# Side chains at a minibinder interface with phosphohistidine phosphatase

Our target is phosphohistidine phosphatase from Campylobacterota.

Target sequence: MQLLFIRHAKALSREEWQEDDLLRPLSKDGIKKAKLFFKKFPLMFQIDVIVSSKAVRAVQTAKLLQEVYPNAKYYETSRLNPGATPLKYEEMIERFRSYQNVAFIGHEPDISQTISHLIGCEEANILIKKGSVTQLQGDHIFELTGMIYPKLLRNLEC

Starting minibinder: GNSGTAEHVRELIERIAEAGGKRSRNAIARELKEEHPEIPNDDNINYLLWIEDAMDEYPGDLAKVFAIVLQKVRDSQ

Predicted starting complex, target first:
Amino acid sequence: MQLLFIRHAKALSREEWQEDDLLRPLSKDGIKKAKLFFKKFPLMFQIDVIVSSKAVRAVQTAKLLQEVYPNAKYYETSRLNPGATPLKYEEMIERFRSYQNVAFIGHEPDISQTISHLIGCEEANILIKKGSVTQLQGDHIFELTGMIYPKLLRNLEC
Amino acid sequence: GNSGTAEHVRELIERIAEAGGKRSRNAIARELKEEHPEIPNDDNINYLLWIEDAMDEYPGDLAKVFAIVLQKVRDSQ
């Protein structure tokens, strides 16, 4: 199966948002950059299922992804909220195992810790930037097969 | 029907609560799905996600969890 790990796009800062952190939304710049980035995704990825943290910034990111994958199934779970462990991600991977292409929208350091665990590392130094995508492929053993930052695609011309 | 769905949701909640974390919730949901093959896999996934969210919000209140999940089932139809 293919797993895509997407870190939510740029949110408002904590200085800009002083209410419940789970309700902290994407910034206008974060929305704009995520839309441009996700427009290119159908050229690179198939997505059958989108599974998001219930944090507002993750849901907003996942909804922007759903705009370019309107036939993808969409799910939300508080089990991927900030602080999600590799075990919680493994439970979700198993739950969606009948699908070939699953995208998760989550948080740091949860995503980097989960990727390290899935590829058989104890603590890999993996930089997961806001709005980025990391691709893993496998069944029971997963391999890291790609990582794309939004900035890298913005510099492409053709 | 709604009565068949309600009984499936009730059974799922009861088995998860009885297990007390000693059994995988994915395994519980898969076993119950095998007993009720008429229930679509996507619906079984939704019920489990809704149950987990409701249990996190109202720990130990199975009647409240059941009522919340049944309302989500009605809203999805």
């Amino acid at each position: 199966m293919q797993l895509l790990f997407i870190r939510h796009a740029k949110a408002l800062s904590r200085e800009e948002w002083q209410e419940d952190d789970l309700l902290r939304p994407l910034s206008k710049d974060g929305i704009k950059k995520a839309k441009l980035f996700f427009k290119k995704f159908p050229l690179m990825f198939q997505i059958d299922v989108i599974v998001s943290s219930k944090a507002v910034r993750a849901v907003q990111t996942a909804k922007l992804l759903q705009e370019v994958y309107p036939n993808a199934k969409y799910y939300e779970t508080s089990r991927l909220n900030p602080g999600a462990t590799p075990l919680k991600y493994e439970e979700m991977i198993e739950r969606f195992r009948s699908y070939q292409n699953v995208a998760f929208i989550g948080h740091e350091p949860d995503i980097s810790q989960t990727i390290s665990h899935l590829i058989g590392c104890e603590e890999a130094n993996i930089l997961i930037k806001k709005g980025s995508v990391t691709q893993l492929q496998g069944d029971h053993i997963f391999e890291l097969t790609g990582m794309i930052y939004p900035k890298l695609l913005r510099n492409l011309e053709c | 029907g709604n009565s068949g769905t309600a009984e499936h949701v009730r059974e799922l909640i009861e088995r998860i609560a009885e297990a007390g974390g000693k059994r995988s919730r994915n395994a519980i949901a898969r076993e119950l799905k095998e007993e009720h093959p008429e229930i679509p896999n996507d619906d079984n996934i939704n019920y489990l996600l809704w149950i987990e969210d409701a249990m996190d919000e109202y720990p130990g209140d199975l009647a409240k969890v059941f009522a919340i999940v049944l309302q989500k089932v009605r809203d999805s139809q």

Every structure and every effect on binding here is a computational prediction, not a measurement.

## 1. D42W and L48D

We begin in the binder's third helix with D42W and L48D, and the design underperforms the start by a wide margin in silico. Originally, Asp42 forms a salt bridge with the target's Lys73 and hydrogen bonds with its Tyr75 and Tyr99, while Leu48 rests against target Arg95. The variant cannot be placed reliably. Tryptophan cannot supply that salt bridge, but either replacement could be responsible, and we keep neither.

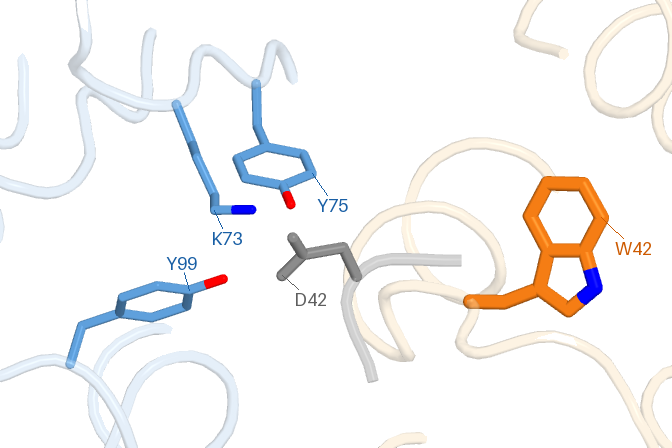
D42W laid onto the earlier pose, with the old side chain gray, the new one orange, and target Lys73, Tyr75 and Tyr99 blue. Dashes in these pictures mark polar contacts in a single prediction; the text follows the consensus of the predictions, so the two can differ.

## 2. D42S and I45V

Shrink two side chains in that helix, with D42S and I45V, and the design again greatly underperforms in silico. Valine keeps isoleucine's contacts with target Tyr75, Arg95 and Phe96. Serine only grazes the target, giving up the salt bridge and hydrogen bonds, which makes it the likelier cause.

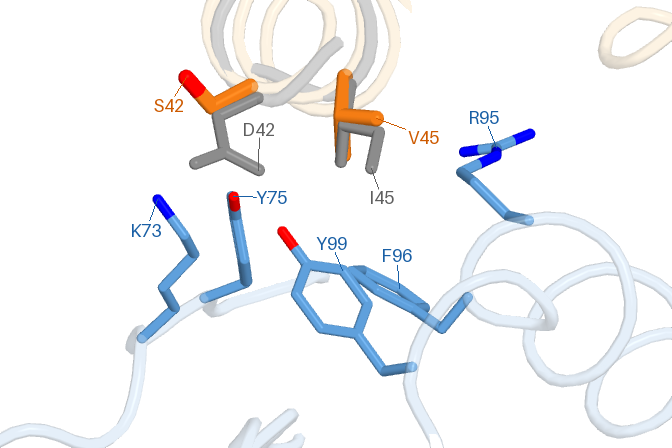
I45V and D42S with target Lys73, Tyr75, Arg95, Phe96 and Tyr99.

## 3. N26Q and N41T

N26Q in the second helix and N41T in the third together underperform the start heavily in silico. The binder's Asn26 hydrogen bonds to target Arg95 and the backbone of Glu91. Glutamine, one carbon longer, bonds to the backbone of target Glu94 instead, and binder Arg30 loses its salt bridge with that residue. Threonine drops a faint contact with target Ser98. The reach of the amide may matter here.

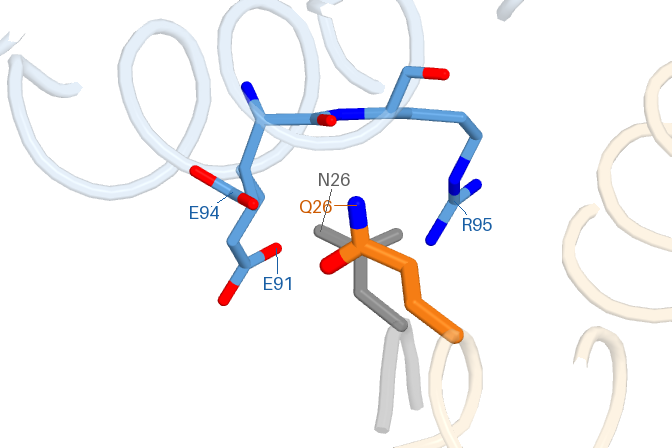
N26Q beside target Glu91, Glu94 and Arg95.

## 4. L49F and D53N

Next come L49F and D53N, both in the third helix, and in silico the pair underperforms sharply. Leu49 normally nestles among target Tyr75, Met92 and Arg95, while Asp53 pairs with target Lys54 and hydrogen bonds to Ser78. No dependable complex emerges, so crowding by the ring and loss of the charge remain guesses.

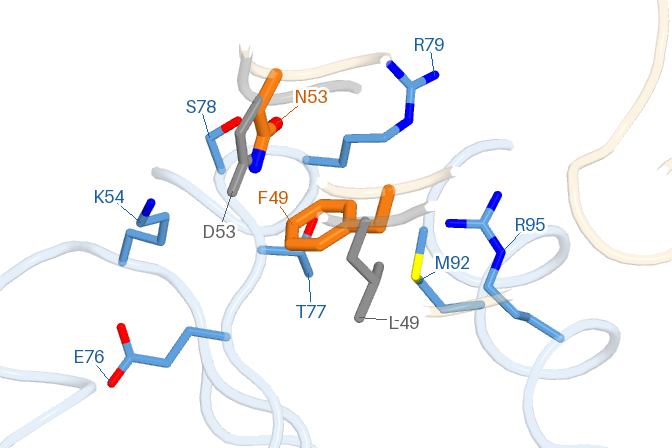
L49F and D53N laid onto the earlier pose, near target Lys54, Ser78, Met92 and Arg95.

## 5. R25W and L48D

With R25W in the second helix and L48D in the third, the design underperforms the start by far in silico. On paper it looks attractive: tryptophan removes a positive charge near target Arg79, and Asp48 gains a salt bridge with target Arg95. But the binder's Asn26 and Ile45 both stop packing against Arg95. Perhaps a new charge pair cannot make up for a looser fit around it.

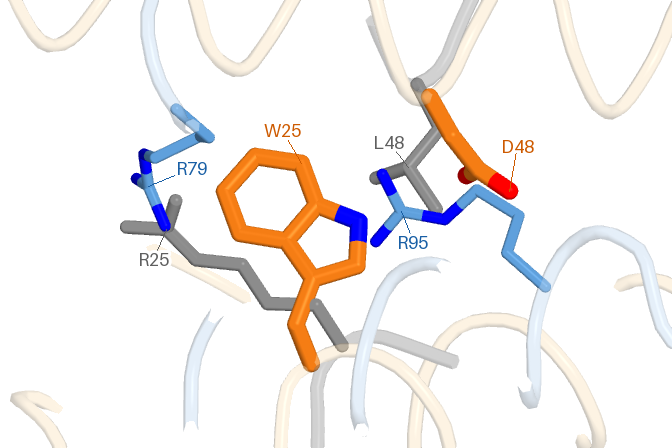
L48D and R25W with target Arg79 and Arg95.

## 6. I45H and N46H

I45H and N46H put adjacent histidines in the third helix, and the result strongly underperforms in silico. His45 still meets target Tyr75, Arg95 and Phe96, and His46 still meets Tyr75. Farther along, binder Leu49 loses Arg95 and binder Asp56 loses its hydrogen bond to target Ser78. The polar rings may seat the helix less well.

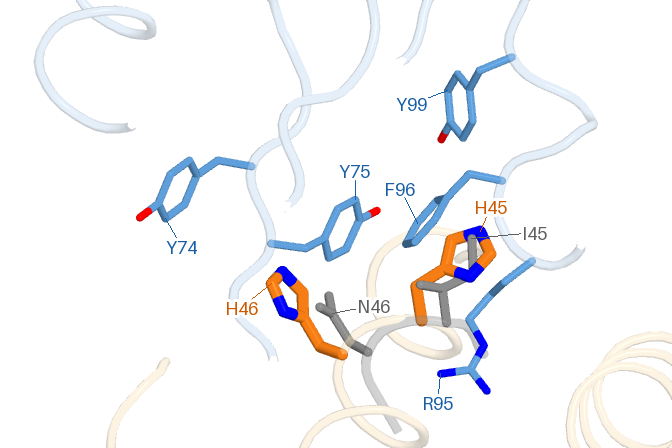
I45H and N46H near target Tyr75, Arg95 and Phe96.

## 7. R25M, L48W and D53N

Now take R25M, L48W and D53N together: in silico, they underperform the start by a large margin. Methionine removes the like charge near target Arg79, and tryptophan lies against target Arg95. Asn53 hydrogen bonds to the target's Ser78 and Glu76 backbone but forfeits the Lys54 salt bridge. Binder Arg30 also loses its bridge to target Glu94, so lost charge pairs may outweigh the gains.

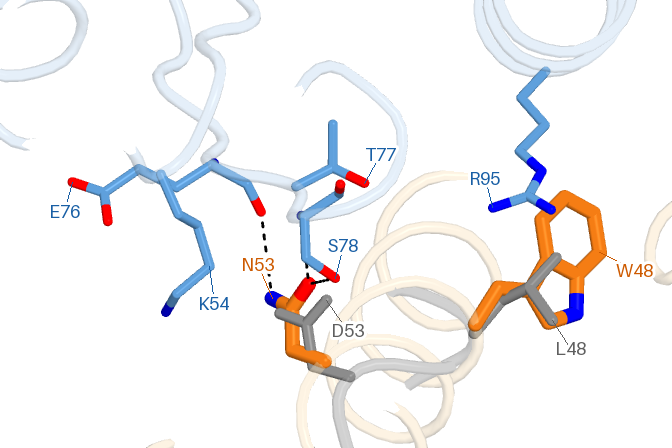
D53N and L48W with target Lys54, Glu76, Ser78 and Arg95.

## 8. N26D, I45A and L48F

The combination of N26D, I45A and L48F underperforms severely in silico, leaving the start as the best design so far. Its placement is uncertain, so we reason from the old contacts. Aspartate would bring a negative charge near target Glu91 and Glu94, alanine would offer less surface to Tyr75 and Phe96, and phenylalanine would add bulk at Arg95. Any could contribute.

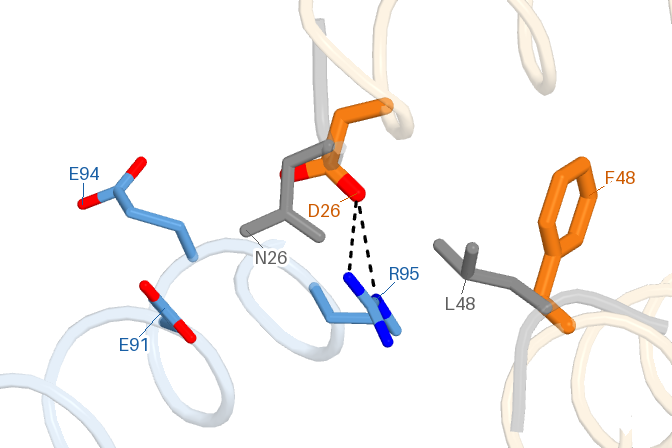
N26D and L48F with target Glu91, Glu94 and Arg95.

## 9. H8Y and R25N

H8Y in the first helix and R25N in the second give a design that outperforms the start in silico. Position 8 has no lasting target contact before or after. Arg25 sat near the target's equally positive Arg79, whereas neutral asparagine just brushes Arg79 and Arg95, and binder Asp53 gains packing against target Lys54.

Relief of repulsion is plausible, though unproven. Designs 5 and 7 also removed this charge, but they carried other interface replacements and lost contacts nearby. We carry both H8Y and R25N forward.

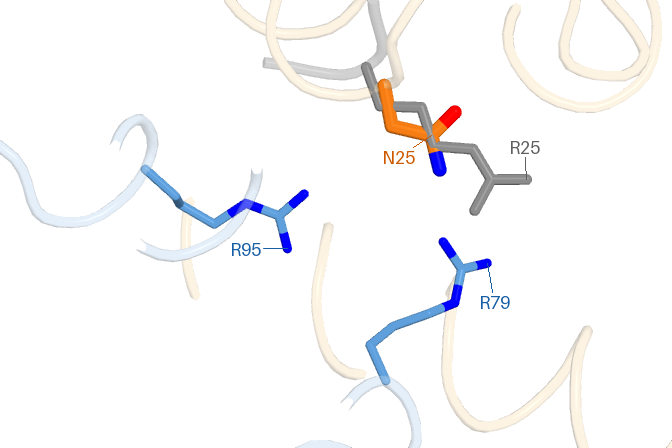
R25N beside target Arg79 and Arg95.

## 10. N26W and L49K

Add N26W and L49K, and the result greatly underperforms the best design so far in silico. There is no trustworthy binding arrangement to inspect. Tryptophan probably cannot reproduce Asn26's hydrogen bonds, and lysine would put a charge where leucine touches target Tyr75 and Met92.

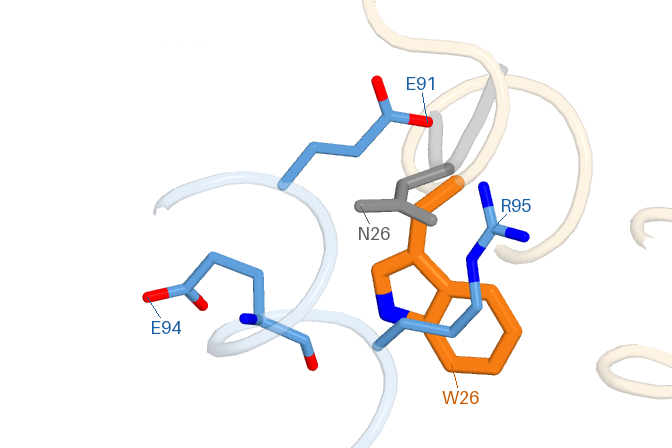
N26W with target Glu91, Glu94 and Arg95.

## 11. R30Q, D42E and E52G

R30Q in the second helix joins D42E and E52G in the third, and the trio underperforms heavily in silico. Gln30 lets go of target Glu94. Glu42 keeps the salt bridge to target Lys73 but loses the hydrogen bond to Tyr99. Glycine erases Glu52's bridges to target Arg79 and Arg95 and may loosen the helix. New contacts between binder Asp53 and target Thr77 apparently do not compensate.

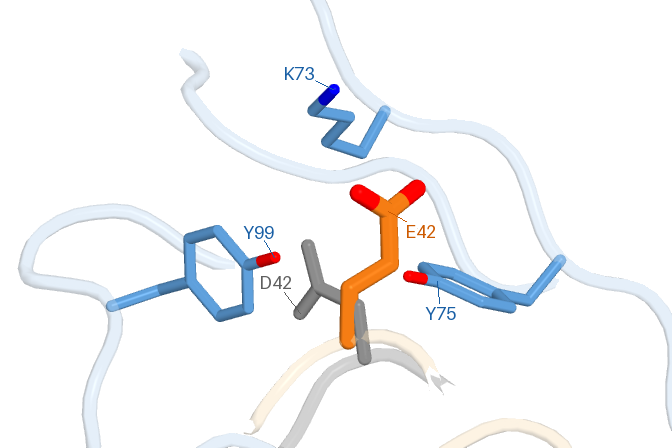
D42E with target Lys73, Tyr75 and Tyr99.

## 12. N26Q and E52M

Pairing N26Q with E52M also underperforms by far in silico, and leaves the binder's position unresolved. Methionine has roughly glutamate's reach but no charge to offer target Arg79 and Arg95. Glutamine may again redirect the hydrogen bonding, as in design 3.

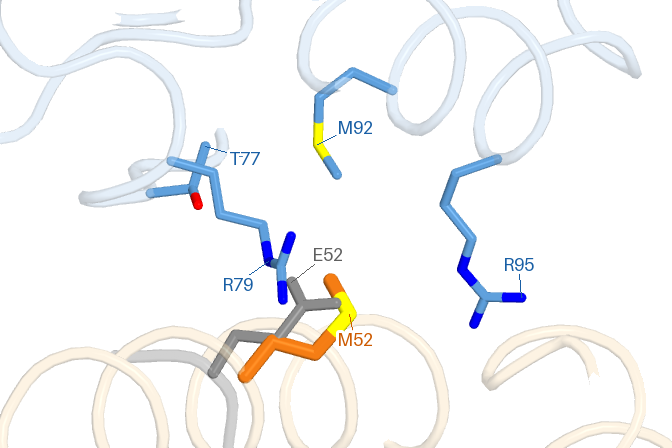
E52M among target Thr77, Arg79, Met92 and Arg95.

## 13. N26H, D42W and L49H

N26H, D42W and L49H each introduce a ring, and in silico the design underperforms drastically. The rings replace a small amide, the acid paired with target Lys73, and the leucine against target Tyr75 and Met92. Without a credible complex, we cannot say which loss matters most.

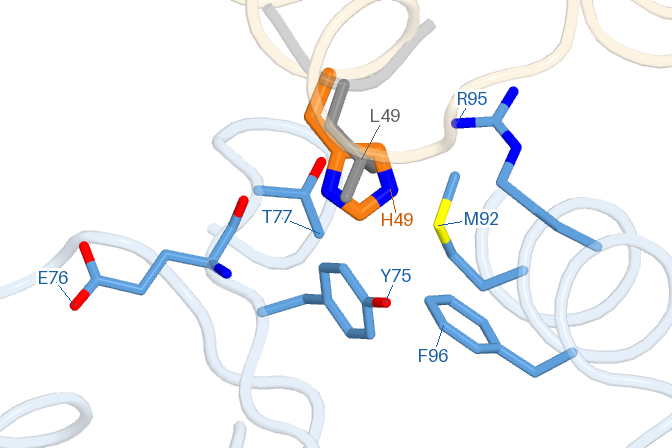
L49H near target Tyr75, Met92, Arg95 and Phe96.

## 14. N26P and D42R

With N26P and D42R, we see another design underperform steeply in silico. It finds no convincing position on the target, though chemistry suggests reasons. Proline lacks asparagine's hydrogen-bonding side chain and can disturb a helix, while arginine would confront target Lys73 with a like charge.

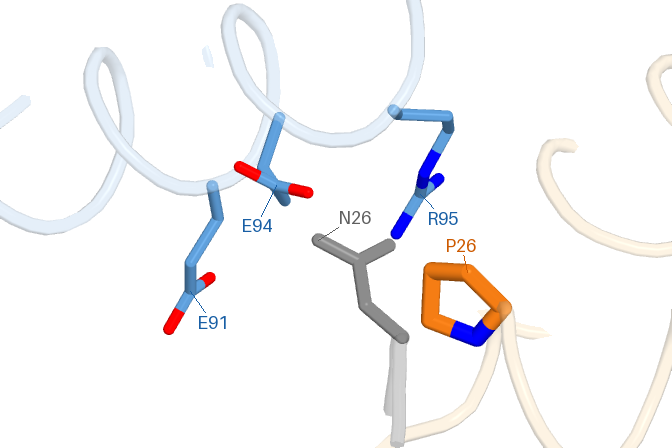
N26P with target Glu91, Glu94 and Arg95.

## 15. N26R and R30M

N26R and R30M, both in the second helix, underperform the best design so far by a wide margin in silico. Arg26 bonds to the backbone of target Glu94, abandoning asparagine's hydrogen bonds to Glu91 and Arg95. Met30 has no sustained contact, so the Glu94 salt bridge disappears. An arginine one turn earlier seems a poor substitute, and we stay with design 9.

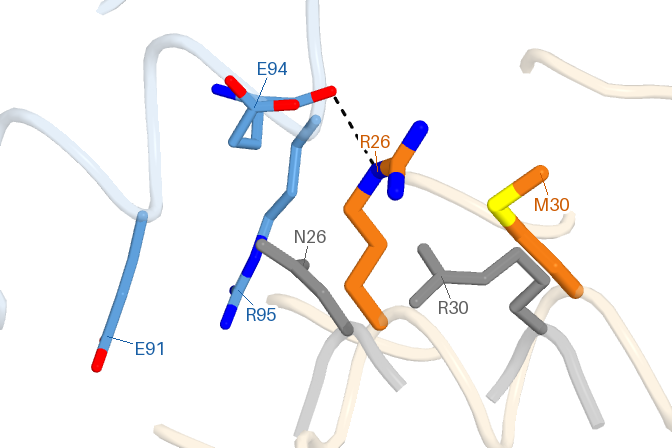
N26R and R30M with target Glu91, Glu94 and Arg95.

## 16. G4V, N46Q and K64R

G4V, N46Q and K64R, in the first, third and fourth helices, together outperform the best design so far in silico. Asn46 only skims target Tyr75 in design 9, whereas the longer glutamine settles against it. Positions 4 and 64 make no persistent target contact before or after. Meanwhile, binder Asp53 loses its packing against target Lys54, and binder Asp56 its hydrogen bond to target Ser78. Glutamine may help, but the contacts do not fully explain the gain. We keep all three replacements.

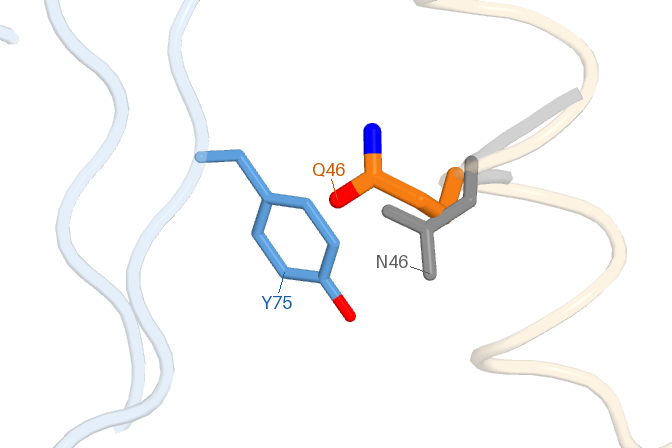
N46Q beside target Tyr75.

## What this target asks of a binder

Design 16 is the best overall. Carrying G4V, H8Y, R25N, N46Q and K64R, it far outperforms the start in silico, with a confidently predicted interface.

Final sequence: GNSVTAEYVRELIERIAEAGGKRSNNAIARELKEEHPEIPNDDNIQYLLWIEDAMDEYPGDLARVFAIVLQKVRDSQ

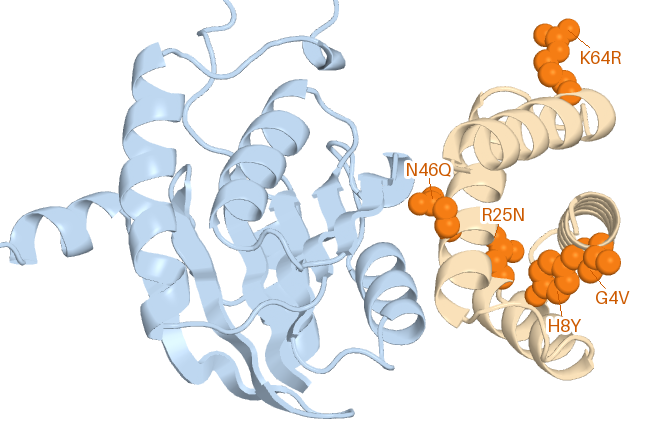
The final complex, with the target pale blue, the binder pale orange, and side chains that differ from the start as orange spheres.

Because replacements always came in groups, the lessons for single positions are inferences. The predictions favor an aliphatic center on the binder's third helix: Ile45, Leu48 and Leu49 against the patch formed by target Tyr75, Met92, Arg95 and Phe96, with Gln46 alongside Tyr75.

Around that center, they favor acids facing the target's positive charges: binder Asp42 with Lys73, Glu52 with Arg79 and Arg95, Asp53 with Lys54, and Asp56 with Arg79. Binder Asn41, Asp42 and Asp53 add hydrogen bonds to target Ser98, Tyr99 and Ser78, respectively. On the second helix, the preference is for Asn26's short amide at target Glu91, Glu94 and Arg95, a positive Arg30 opposite Glu94, and probably a small neutral residue at 25.

The predictions disfavor designs that strip away those salt bridges, replace Asn26, or put rings or charges into the aliphatic center. The designs they prefer leave those residues in place and make their changes around the edges.